Nanobody replacements against an actinomycete winged helix DNA-binding protein

The nanobody covers a mostly helical surface of the target, a winged helix DNA-binding protein from Actinomycetes. Leucine, methionine, alanine and phenylalanine form a hydrophobic patch there, bordered by arginines and a histidine-bearing loop.

Target sequence: MDELDPLIHAQARLRIMSTLAAIDADSSMSFPRLQEMLDMTAGNLSTHLRKLEDGAYVLVTKTHRGRTPVTYLELTTVGRRAFEDYMTGLRAMLGSASGTGTS

Starting nanobody: EVQLVESGGGVVQPGGSLRLSCAASGFTVRSYFMSWVRQAPGKGPEWVSSIIGVGGFTLYADSVKGRFTISRDNSKNTLYLQMNSLRPEDTALYYCARDLFSGGGVYFDVSSQGTLVTVSS

A model of the two together, with the target as the first chain:
Amino acid sequence: MDELDPLIHAQARLRIMSTLAAIDADSSMSFPRLQEMLDMTAGNLSTHLRKLEDGAYVLVTKTHRGRTPVTYLELTTVGRRAFEDYMTGLRAMLGSASGTGTS
Amino acid sequence: EVQLVESGGGVVQPGGSLRLSCAASGFTVRSYFMSWVRQAPGKGPEWVSSIIGVGGFTLYADSVKGRFTISRDNSKNTLYLQMNSLRPEDTALYYCARDLFSGGGVYFDVSSQGTLVTVSS
């Protein structure tokens, strides 16, 4: 990989992706919980989630808990693979840049 | 004001252990890509380890894998590097840094001044 995935390699989106990657693959996280963990405004979080959803990395499920609407977020299979590839590329970039005169 | 202040360096015999600390102010370490970098005398910077995001994913350079452990304490907003089984080649100035995510690559926008670790008998 010649460069890091630009959909993931952004401060807000990397924080979102890494948070979702840390939960079990069979689990999802509610929007309020994700907002709390990231300490982001709802607008900022929504904007970046839309970009990730448009790129097919995040699945957005809108449902209800009783009468209260709730939005759940999780990584798609494509998104989880993209995050794993991002982490591999990141490690390679860090190792190359620090240990050689070639980068 | 964003600042990183490290501590914990010193002189240790081969096979020994040290724990480095890096206290952050002006931002939350849990939320960012944080790294330890070292620079041996007469050499360029060498990436050592990173910890990423709320989930705490860790990465290690091959030269330190299995011997060093990166961690953080979110209540103290502090990054740590536990260094075990130290070798003379680990002798270097160690500093912590935060990544800015600029230009499609890795760029550390804030770093500490560094703490010297010397491994010698």

All structures and outcomes here come from computation, not experiment. Numbering is sequential along each chain and follows no antibody scheme. Each step is compared with the parent sequence, the best design up to that point.

Step 1. With Y32Q and L59Y, predicted engagement of the target wanes sharply. In the parent, Y32 rests against target Q11, and L59 against target M87, L90 and R91. The variant cannot be placed reliably, so crowding by the larger tyrosine at 59 is only a possible cause.

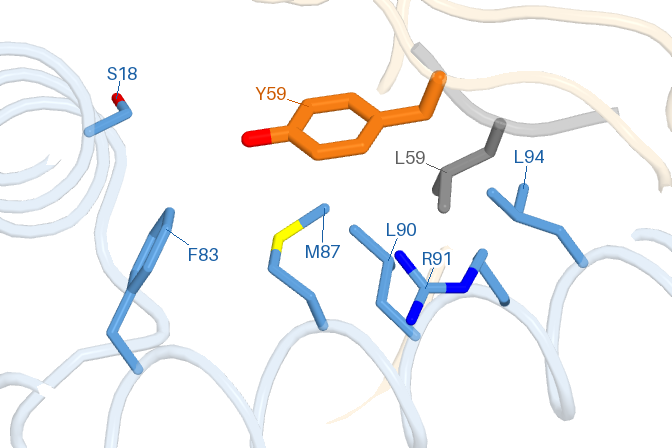
L59Y is shown near target M87, L90 and R91, with the old side chain gray, the new one orange and target residues blue. Only one of the repeated predictions is pictured each time, with dashes for its possible hydrogen bonds; only those that persist from model to model count as bonds in the text.

Step 2. Combining L59G and F101M probably impairs binding severely. Glycine removes the side chain that meets target M87, L90 and R91, while methionine replaces a ring lying against target H9, A10, Q11 and L14. No dependable structure emerges to show what contacts survive.

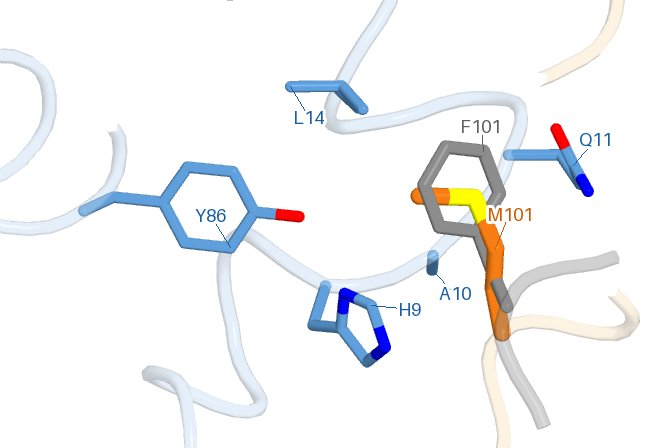
F101M is shown with target H9, A10, Q11 and L14.

Step 3. Against the parent sequence, the S31E/F101T variant ranks lower for predicted binding. E31 gains a salt bridge and a backbone hydrogen bond with target R15, but approaches the like charge of target D39. T101 meets target L90 instead of the phenylalanine's partners, and binder G105 loses its hydrogen bond to target H9. These costs may outweigh the new bonds.

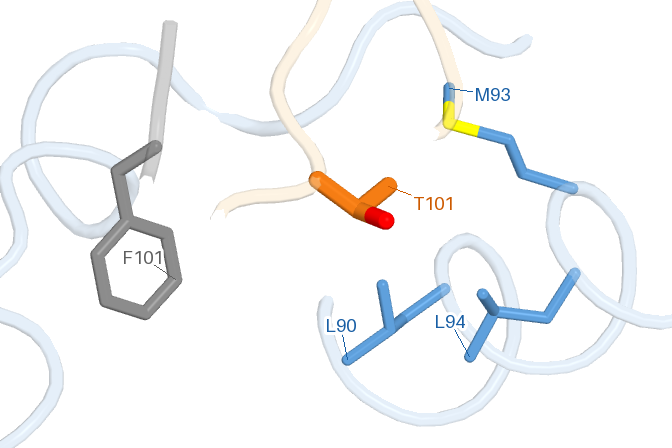
F101T is shown with target L90, M93 and L94, the old binder laid onto the new pose.

Step 4. With R30T and G55A, modelled engagement intensifies greatly. Position 30 trades a hydrogen bond to the backbone of target M37 for a glancing contact with target R15. A55, like the glycine, only grazes target S18 and A22. Binder S31 and G104 gain backbone hydrogen bonds to target Q11 and L4 respectively, while binder D62 loses its salt bridge to target R91. The loops may settle better, though neither replacement can be credited alone. Both are carried forward.

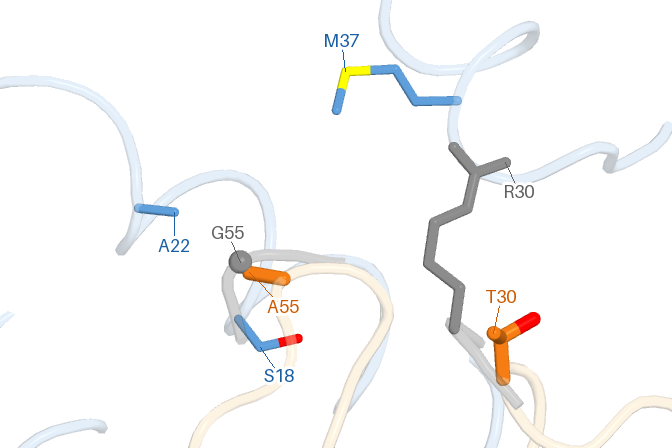
G55A and R30T are shown with target S18, A22 and M37.

Step 5. G53A with V54Y probably weakens binding. A53 loses the glycine's faint contact with target S18. Where valine skimmed target R15, S18, T19, M37 and L38, Y54 leans on M37 and hydrogen-bonds to its backbone. These gains do not explain the decline, although the loop may have little room for added bulk.

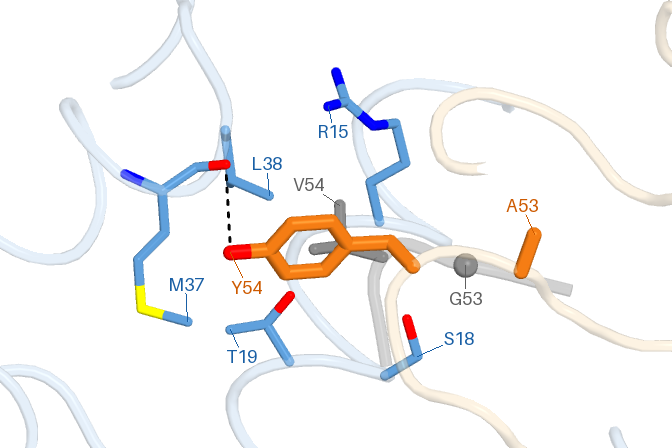
V54Y and G53A are shown with target R15, S18 and M37.

Step 6. The F101L/G105N variant ranks below the parent sequence for computed binding. L101 keeps the ring's partners, N105 keeps the backbone hydrogen bond to target H9, and binder Y60 and D62 gain polar links to target R91. The contacts leave the loss unexplained; perhaps the loop prefers glycine's flexibility at 105.

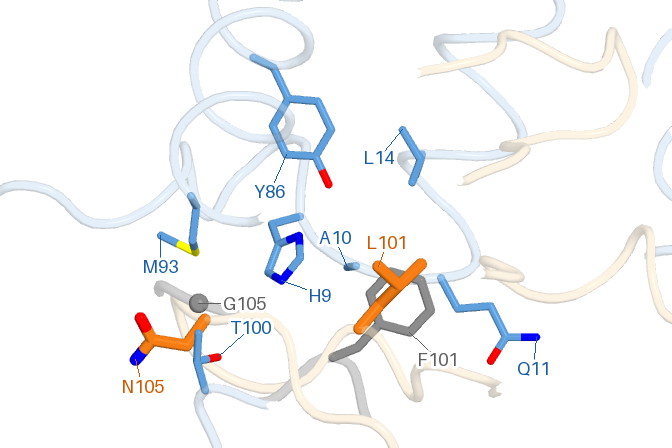
F101L and G105N are shown with target H9, A10, Q11 and L14.

Step 7. With S31D and F33I, predicted engagement strengthens. D31 retains a backbone hydrogen bond to target Q11 and adds a salt bridge to target R15. I33 meets target L14 and L90, where phenylalanine met L90 and L94. Binder Y60 and D62 gain links to target R91, while binder Y32 eases away from target Q11. Either charge pairing or a better hydrophobic fit could be responsible. Both replacements join the parent sequence.

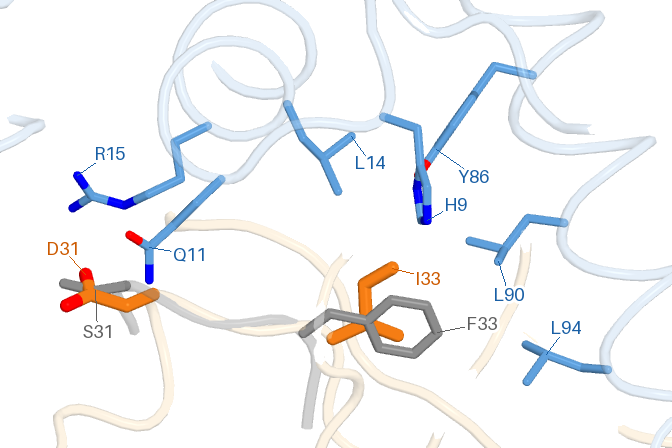
F33I and S31D are shown with target Q11, L14, R15 and L90.

Step 8. T30S with F57L probably impairs binding. S30 loses the backbone hydrogen bond that T30 makes to target R15 in the current parent. L57 still touches target S18, F83 and M87 but no longer reaches A21 and A22, suggesting that leucine is too small for this patch.

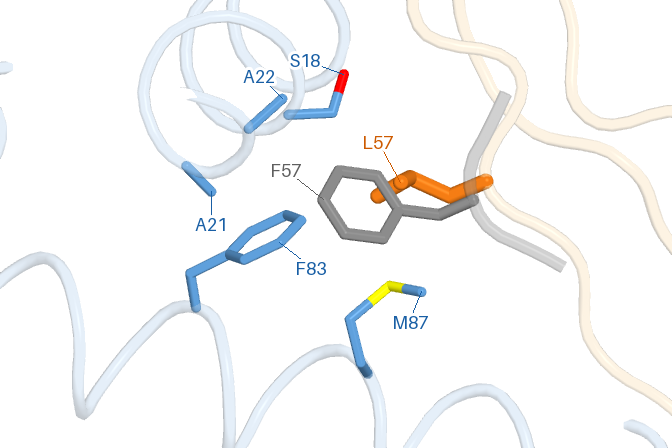
F57L is shown with target S18, A21, A22, F83 and M87.

Step 9. The F101G/V106I variant ranks about level with the parent sequence for predicted binding and is not retained. G101 gives up the ring's contacts but forms a hydrogen bond between its backbone and that of target A10. I106 adds target L90 to the valine's M93 and L94. These gains may offset the missing ring.

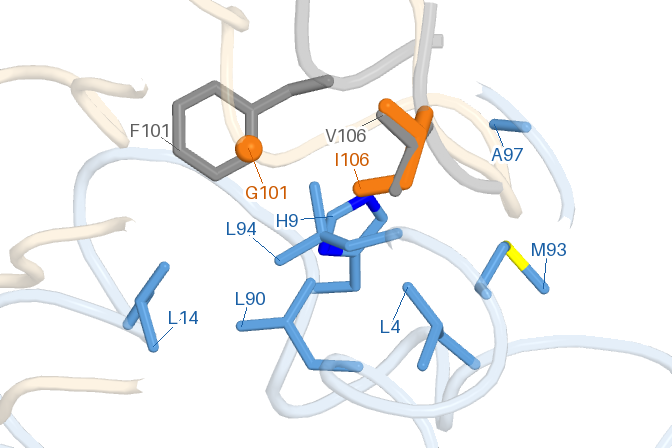
V106I and F101G are shown with target H9, L14, L90, M93 and L94.

Step 10. With I33L and F57I, computed engagement wanes. L33 keeps target L90 but loses L14, and I57 keeps only target S18 and F83. Nearby binder residues both gain and lose contacts. Since both replacements are hydrophobic, shape and reach appear to matter here.

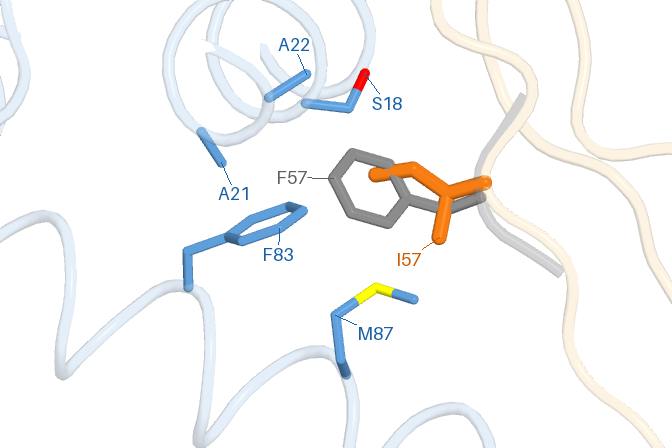
F57I is shown with target S18, A21, A22, F83 and M87.

Step 11. L59D with D99P probably weakens binding greatly. D59 forms a salt bridge with target R91 and stays against M87, but loses L90. P99 meets target L94, whereas the aspartate brushed target H9. Stripping water from a carboxylate beside hydrophobic residues may cost more than the bridge returns, and proline may also distort its loop.

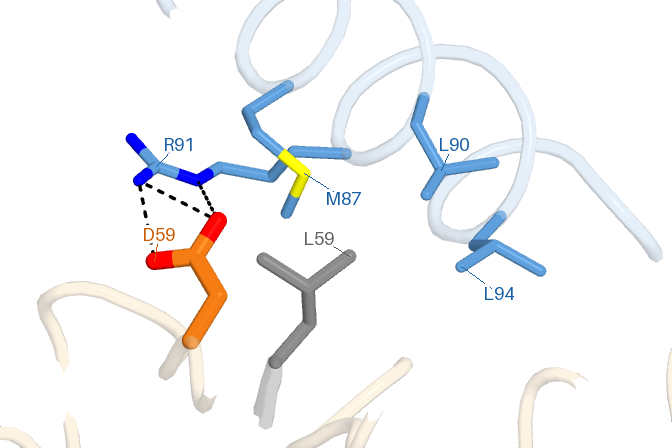
L59D is shown with target M87, L90, R91 and L94.

Step 12. Benchmarked against the parent sequence, the F101L/Y107R variant ranks about equally for modelled binding. L101 loses target A10 but preserves H9, Q11 and L14, apparently enough to stand in for the ring. Y107 only skims target G101 and T102, and R107 finds no lasting partner. The parent is unchanged.

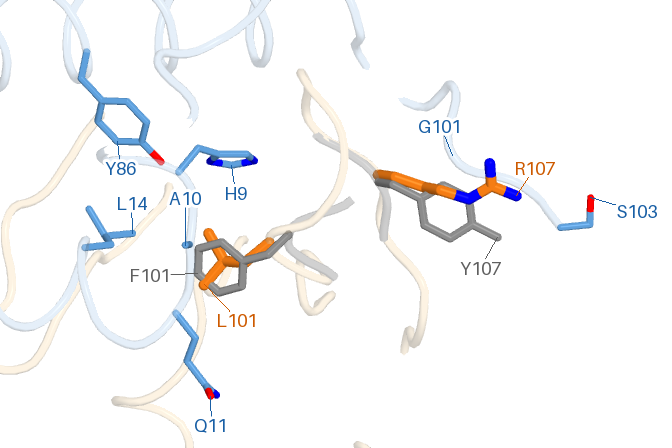
F101L and Y107R are shown with target H9, Q11, L14 and G101.

Step 13. With D31S and Y107T, predicted engagement persists essentially unchanged. S31 keeps the backbone hydrogen bond to target Q11 without the salt bridge to target R15, and T107 loses the tyrosine's marginal contacts. The bridge may be dispensable, or the threonine may compensate. The parent stays.

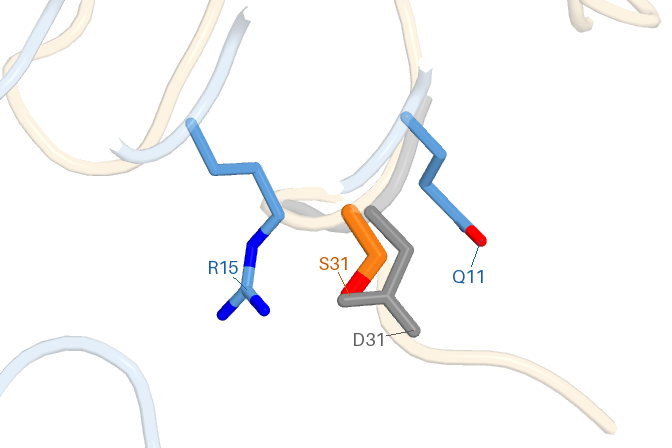
D31S is shown with target Q11 and R15.

Step 14. L59N with D99R probably impairs binding severely. Asparagine puts a polar amide where leucine met target M87, L90 and R91, and arginine reverses a charge near target H9. Either could be disruptive, but the modelled complex is too uncertain to assign new contacts.

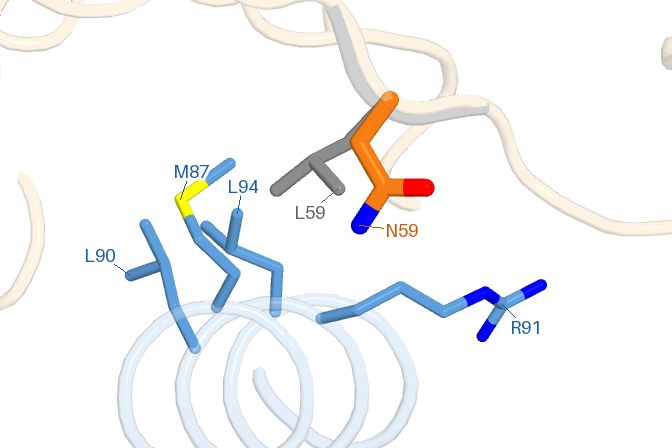
L59N is shown with target M87, L90 and R91, the variant laid onto the earlier design's pose.

Step 15. The L100S/Y107T variant ranks above the parent sequence for predicted binding. Neither leucine nor serine at 100 touches the target consistently, and T107 lacks the tyrosine's light contact with target G101 and T102. Contacts do not account for the gain, though small polar residues may suit this loop. Both are carried forward.

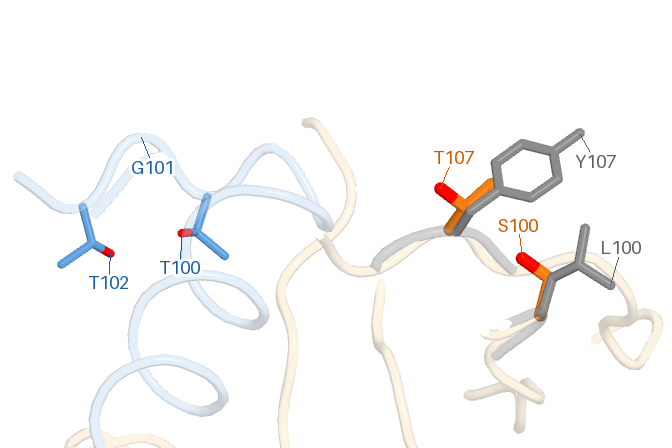
Y107T and L100S are shown with target T100, G101 and T102.

Step 16. With Y32K and S35T, expected engagement stays about the same. K32 hydrogen-bonds to target Q11, which the tyrosine only grazed, but binder D31 loses its own bond to that residue, plausibly an even trade. T35 drops a faint contact with target L94. Neither replacement is kept.

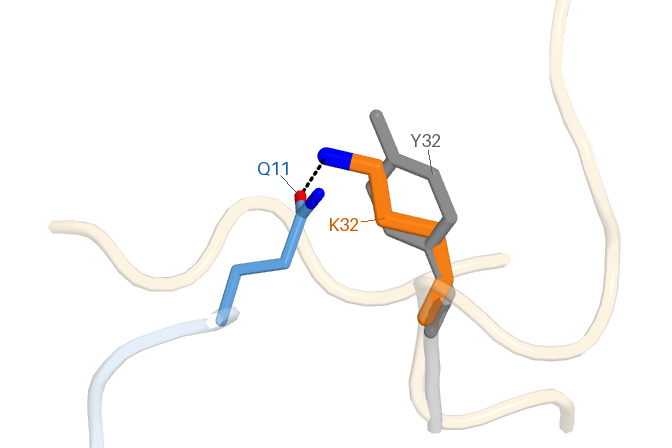
Y32K is shown with target Q11.

The best design overall comes from step 15. It carries R30T, S31D, F33I, G55A, L100S and Y107T, and its predicted binding is far better than that of the starting nanobody.

Final sequence: EVQLVESGGGVVQPGGSLRLSCAASGFTVTDYIMSWVRQAPGKGPEWVSSIIGVAGFTLYADSVKGRFTISRDNSKNTLYLQMNSLRPEDTALYYCARDSFSGGGVTFDVSSQGTLVTVSS

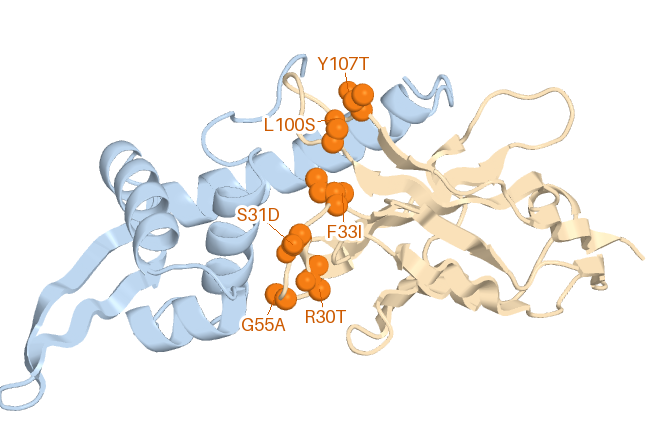
The whole final complex is shown with the target pale blue, the binder pale orange and side chains that differ from the start as orange spheres.

The predictions favor a binder with closely fitted hydrophobic side chains: L59 against target M87, L90 and R91, a broad F57 ring across target S18, A21, A22, F83 and M87, and I33 against target L14 and L90. Binder W47 and I52, never varied, extend this core. Around it, binder D31 and D62 pair with target R15 and R91, and the backbones of G104 and G105 bond to target L4 and H9. Position 101 can do without its ring in some combinations. The pairs T30/A55 and S100/T107 are favored despite little direct contact.

Because replacements come in pairs, preferences at single positions remain inferences. The clearest warning concerns L59, since every variant that replaces it fares far worse. The predictions also discourage smaller aliphatic residues at 57, added bulk at 53 and 54 together, and possibly the loss of glycine at 105.